# Refining a minibinder against a bacterial helix-turn-helix regulator

The starting design is a helical minibinder of 90 residues with no reliably predicted position on its target, a bacterial helix-turn-helix transcriptional regulator. All structures and binding outcomes here are computed, not measured.

Target sequence: MAKQPISDAAQTFGARVRTRRNELGKSQERLADDSGMHWTFIGQVERGQRNVSLHNILKIAEALGIDPGELVQGLKAPGDVGSGGVPTSAS

Starting binder: SLEEKFEERKKGGRKLRKALKKAKSIEEVKDIAKSYQEGVPDIAKFLIKEGGKNSPEVKRMLKELFKEEDEFDEEADKILEELEEEAKNQ

Predicted structure:
Amino acid sequence: MAKQPISDAAQTFGARVRTRRNELGKSQERLADDSGMHWTFIGQVERGQRNVSLHNILKIAEALGIDPGELVQGLKAPGDVGSGGVPTSAS
Amino acid sequence: SLEEKFEERKKGGRKLRKALKKAKSIEEVKDIAKSYQEGVPDIAKFLIKEGGKNSPEVKRMLKELFKEEDEFDEEADKILEELEEEAKNQ
Repeated sequence: MAKQPISDAAQTFGARVRTRRNELGKSQERLADDSGMHWTFIGQVERGQRNVSLHNILKIAEALGIDPGELVQGLKAPGDVGSGGVPTSAS
Repeated sequence: SLEEKFEERKKGGRKLRKALKKAKSIEEVKDIAKSYQEGVPDIAKFLIKEGGKNSPEVKRMLKELFKEEDEFDEEADKILEELEEEAKNQ
């Protein structure tokens, strides 16, 4: 069975990363390289399968050329089921 | 045409999924995944530019494209986990 997102927050965060990455024309591997991540990590993040540390959120945002607030704004702690899939614009 | 480019991408993706199933090393999986992942943003930008991001057809194509990317990535992750676990137990 395919792995599920670990939370609504992780799913939404991942969707925002995916949207911005594609706006920049970056592959998942390229974003991983630019942010100093393991080459499969970005795909797992985009699918909502990772609990991303603050340090890694900051690295990903820097590689995407946006404020990390764009990735995290409005997210709720796990266990608070909220709306997901809302894209965030960086500029 | 929009559909021709989308089908061309799907054909390339299917070939890479077949290669992934035959991969026997971490390096082979990495090379195949790199090739797959490099193709996704180019076609996504093309679909949006040519068809418009609000087009229902473009939205359907992007949804299918990203679903197939997720399926590929999940399969690649499973194969990597198996190869890494095998190496750890050696």

Each variant changes the best binder so far, called the incumbent, and is compared with it.

## 1. Q to Y at position 37

Q37, on the binder's second helix, has no contacts that can be assigned. The predicted binding verdict on tyrosine is unfavorable. This variant also lacks a reliable pose, so contacts cannot explain the result, and the starting design stays.

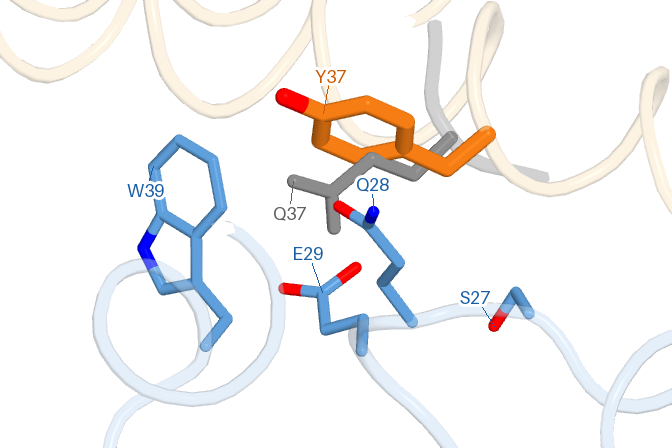
Q to Y at position 37, with the old side chain gray, the new one orange, and target S27, Q28, E29 and W39 blue. Dashes in these pictures mark polar contacts in a single prediction; the text follows the consensus of the predictions, so the two can differ.

## 2. Q to H at position 37

Histidine is evaluated in place of the same glutamine, and the computed call is strongly favorable. A pose emerges in which H37 hydrogen-bonds to target Q28 and E29 and rests against both and W39. Its compact polar ring may fit where glutamine and the larger tyrosine do not. This becomes the incumbent.

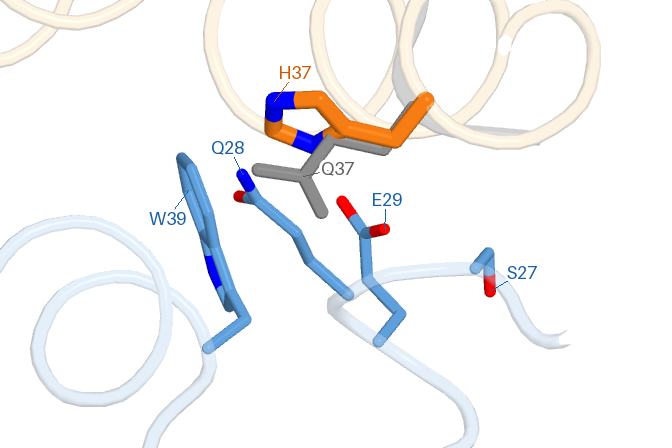
Q to H at position 37, beside target S27, Q28, E29 and W39.

## 3. P to A at position 41

P41, in binder helix 2, lies against target N22, G25, K26 and S27. In summary, alanine is a large predicted setback. It keeps only S27, and although binder K34 and F66 gain contacts, E74 loses target A2, K3 and Q49. The binder may be settling differently, so the cost need not be local. The incumbent stays.

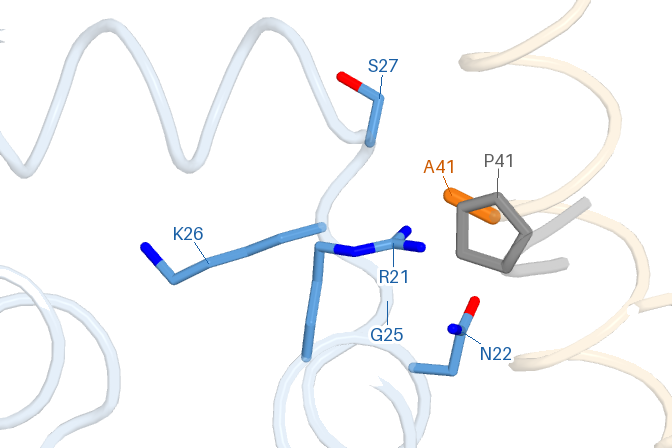
P to A at position 41, near target N22, G25, K26 and S27.

## 4. A to M at position 33, K to Y at 45, D to L at 77

On binder helix 2, A33 touches target W39, and K45 grazes N22, E23 and G25. On helix 3, D77 hydrogen-bonds to target Q44 and forms a salt bridge with R47. The variant's affinity is estimated to be far below the incumbent's.

M33 and L77 both touch target W39, while Y45 finds no steady partner. Losing the acid's polar bonds is a plausible cause, though the changes are not separated. None is kept.

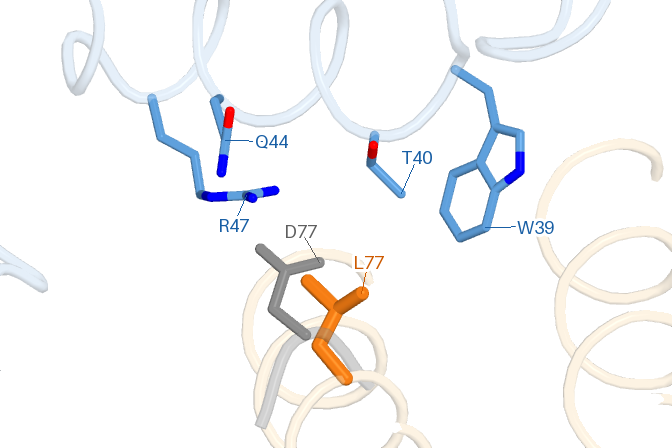
D to L at position 77, with target W39, T40, Q44 and R47.

## 5. K to R at position 45, F to M at 66

K45 only skims the target, while F66, on binder helix 3, leans on target R18 and N22. Looking at this pair, the modelled verdict is strongly unfavorable. No dependable pose remains to show which change is responsible, and both are dropped.

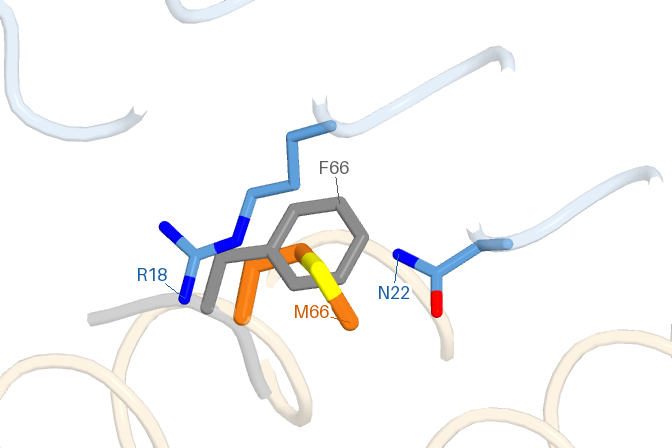
F to M at position 66, beside target R18 and N22.

## 6. L to I at position 2, V to H at 40

L2, on binder helix 1, has no consistent target contact, and V40, on helix 2, brushes target N22. The predicted call on binding is strongly unfavorable. The binder can no longer be placed reliably. Histidine might crowd target N22, but that is conjecture, and neither change is kept.

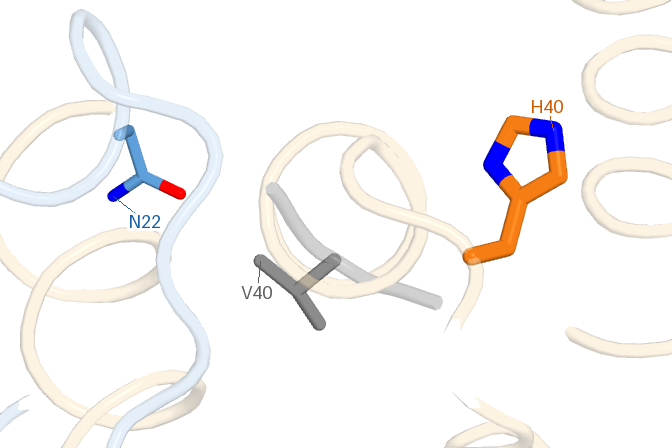
V to H at position 40 near target N22, with the variant overlaid on the earlier design's pose.

## 7. K to L at position 34

K34, on binder helix 2, lightly touches target E29. The prediction for leucine amounts to a large setback. L34 contacts E29 and makes a backbone hydrogen bond with it, but binder E74 loses its bond to target K3, and binder L80 leaves target W39. A positive charge near the acidic E29 may be useful. Lysine stays.

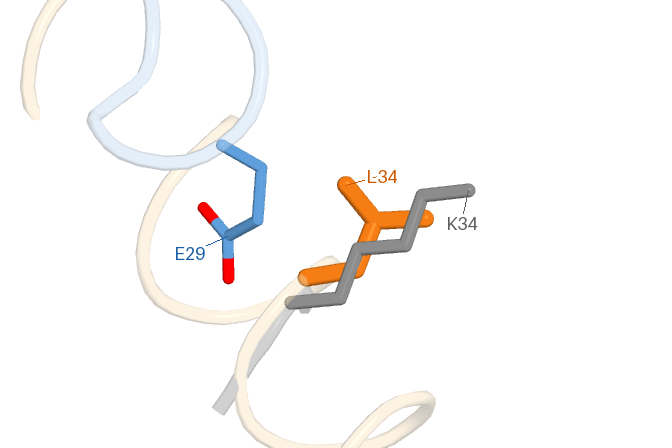
K to L at position 34, beside target E29.

## 8. E to K at position 74

E74, on binder helix 3, touches target A2, K3 and R47 and hydrogen-bonds to Q49 and the K3 backbone. Affinity with lysine is estimated to be much lower than the incumbent's. K74 has no steady contact, and binder D77 loses its bond to target Q44. Repulsion from target R47 is a likely reason. Glutamate stays.

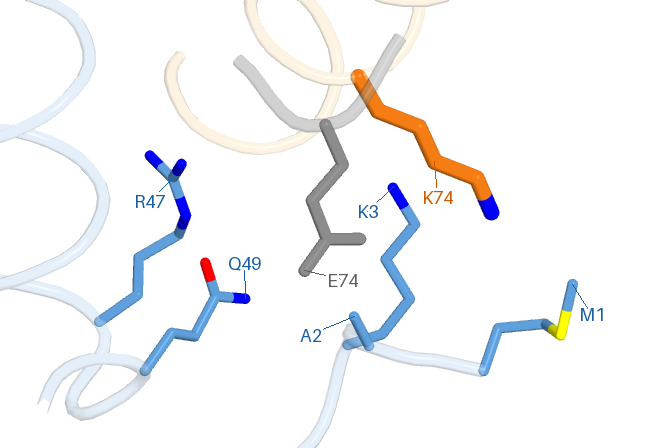
E to K at position 74, with target A2, K3, R47 and Q49.

## 9. A to V at position 44, D to E at 77

A44, on binder helix 2, sits against target N22, and D77 bonds with target Q44 and R47. For these changes, the predicted verdict is favorable. V44 still meets N22, while E77 keeps both bonds and adds packing against target T40 and Q44. The larger side chains may fill the interface better, though neither can be credited alone. This is the new incumbent.

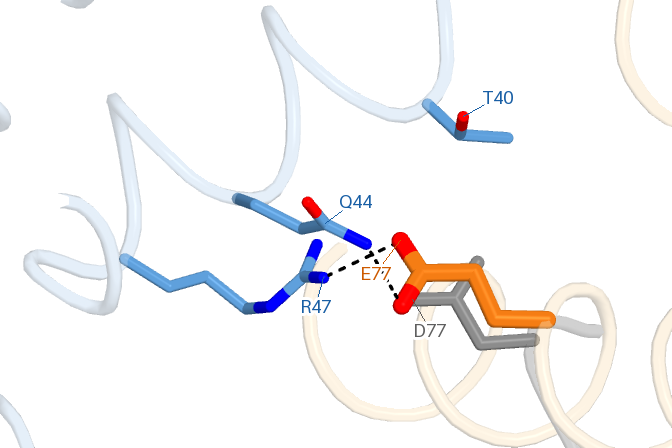
D to E at position 77, with target T40, Q44 and R47.

## 10. E to N at position 77

E77 engages target T40, Q44 and R47. Asparagine is evaluated here, and the computed call is strongly unfavorable. N77 only grazes target W39, T40 and R47, with neither the hydrogen bond nor the salt bridge. Since the similarly sized aspartate makes both, charge appears to be what is missing. E77 stays.

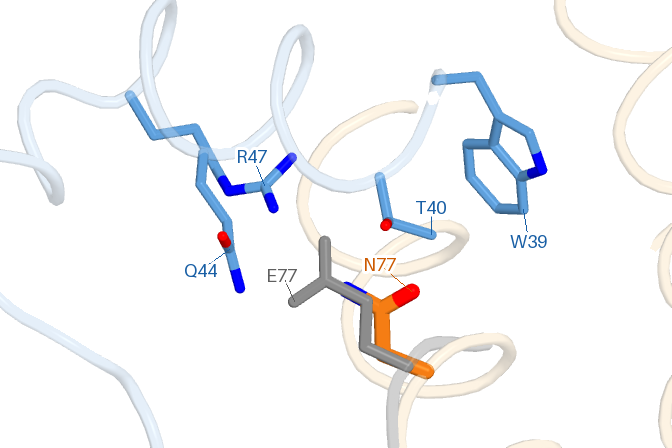
E to N at position 77, with target W39, T40, Q44 and R47.

## 11. K to E at position 30, P to A at 41, F to N at 66

K30, on binder helix 2, just reaches target W39. P41 now rests on target G25 and K26, and F66 on R18. Taken together, the changes are a predicted improvement, and all enter the incumbent.

E30 hydrogen-bonds to target H38 and W39 despite the like charge of nearby E29. A41 touches target S27, and N66 hydrogen-bonds to R18. Binder K34, K45 and E69 gain packing, while H37 loses its bond to target E29. The alanine change fares badly alone in variant 3, so the new polar bonds may outweigh its cost, or the altered surroundings may remove it.

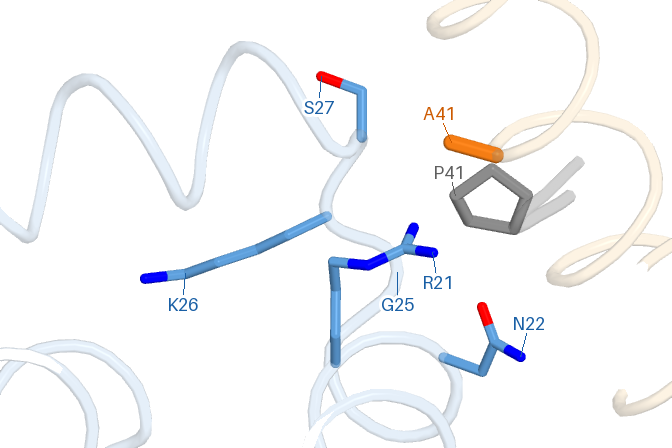
P to A at position 41, near target N22, G25, K26 and S27.

## 12. D to H at position 70

D70, on binder helix 3, forms a salt bridge with target R18 and touches R47. The variant's estimated affinity falls far below the incumbent's. H70 still touches R47, but the bridge disappears, as does the one from binder E69 to R18. The two acids probably hold that arginine together. D70 stays.

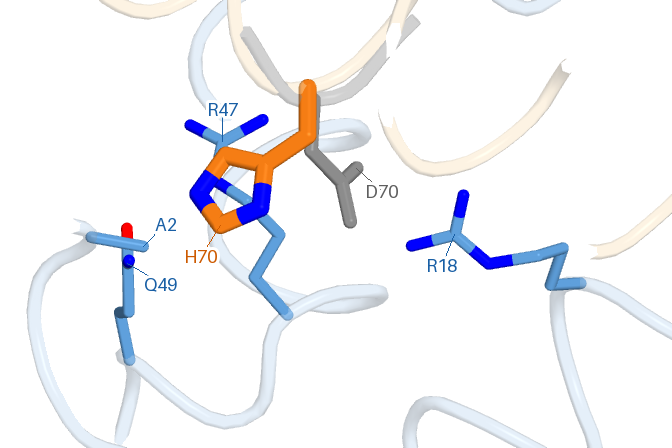
D to H at position 70, with target A2, R18, R47 and Q49.

## 13. E to D at position 38

E38, on binder helix 2, makes glancing contact with target S27. Looking at the shorter acid, the predicted verdict is neutral. D38 touches S27 just as lightly, suggesting that little depends on this side chain. The incumbent is retained.

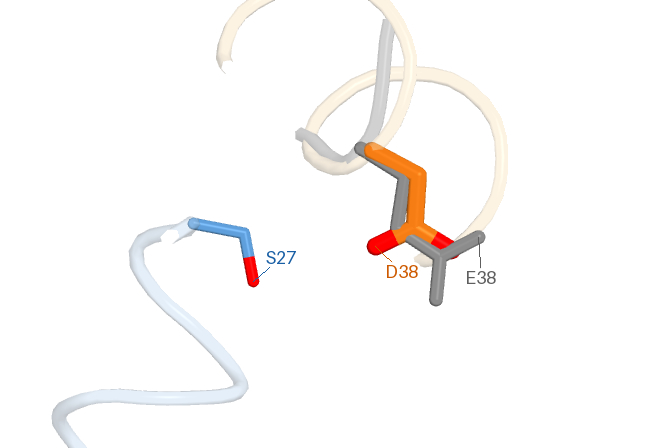
E to D at position 38, beside target S27.

## 14. E to F at position 30, K to Q at 34, N to K at 66

Binder E30 bonds to target H38 and W39, K34 contacts target E29, and N66 bonds to target R18. The computed call on this trio is strongly unfavorable, and no trustworthy pose remains. Phenylalanine cannot make glutamate's hydrogen bonds, and lysine may repel R18, but the individual effects are unknown. All are discarded.

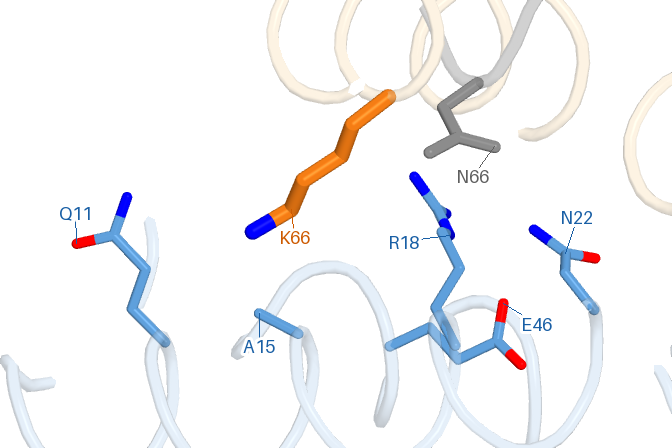
N to K at position 66, with target residues including R18, N22 and E46.

## 15. E to P at position 38, K to M at 53, E to D at 77

E38 brushes target S27, and K53, in a binder loop, brushes target E23. E77 engages target T40, Q44 and R47. In summary, the set is predicted to be neutral.

P38 remains marginal, M53 settles against target E23, and D77 preserves the hydrogen bond and salt bridge. Binder K34 and D73 lose some packing. Either acid seems workable at 77, though offsetting effects are possible. The incumbent stays.

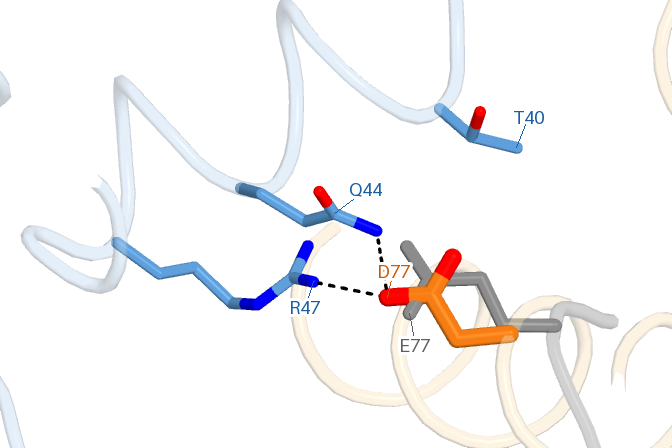
E to D at position 77, with target T40, Q44 and R47.

## 16. E to Q at position 69, D to T at 73, E to W at 77

These acids on binder helix 3 all form salt bridges, E69 with target R18 and R21, and D73 and E77 with R47. D73 also bonds to target Q28 and touches W39. Affinity is estimated to be far lower than the incumbent's. The pose becomes uncertain, plausibly because so much charge pairing goes at once. The acids stay.

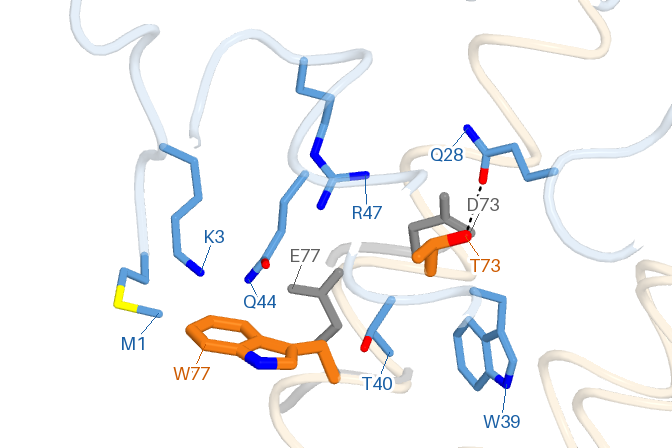
E to W at position 77 and D to T at 73, with target Q28, W39, T40, Q44 and R47.

## 17. R to M at position 17

R17, on binder helix 1, has no regular partner on the target. The modelled verdict on methionine is neutral. M17 has none either, which likely explains the result, although binder N66 gains a hydrogen bond to target N22. The change is not adopted.

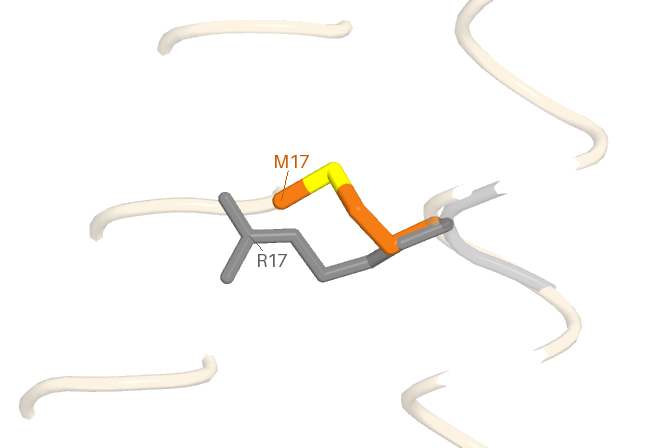
R to M at position 17, with no target residue close enough to draw.

## The final design and what the target wants

Variant 11 is the best overall, with a confidently modelled interface and predicted binding far better than the start's. It carries H37, V44, E77, E30, A41 and N66.

Final binder: SLEEKFEERKKGGRKLRKALKKAKSIEEVEDIAKSYHEGVADIVKFLIKEGGKNSPEVKRMLKELNKEEDEFDEEAEKILEELEEEAKNQ

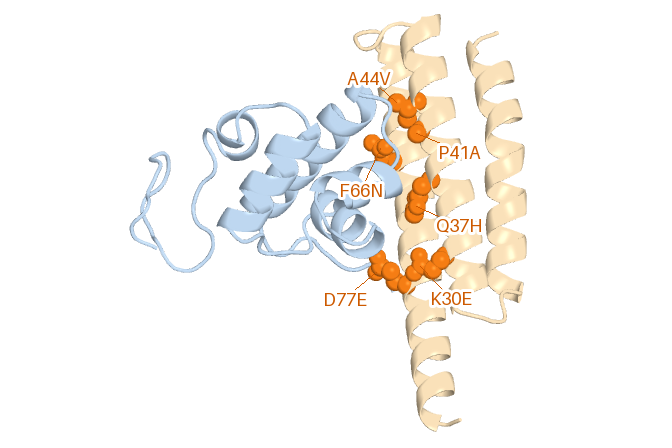
The final complex, with the target pale blue, the binder pale orange, and side chains that differ from the start as orange spheres.

On binder helix 2, the predictions favor histidine at 37, against target Q28, E29 and W39. It is the only gain traced to a single change. Binder A33, with A76 and L80 from helix 3, supplies nonpolar packing around W39. Hydrogen-bonding E30 and N66, and small nonpolar A41 and V44, are supported only in combination.

On helix 3, the predictions favor an acidic face: E69 and D70 toward target R18, and D73, E74 and either acid at 77 toward target R47. They disfavor neutralizing or reversing these charges, as well as tyrosine at 37 and leucine at 34. The changes tried at peripheral binder positions 17 and 38 offer no predicted gain.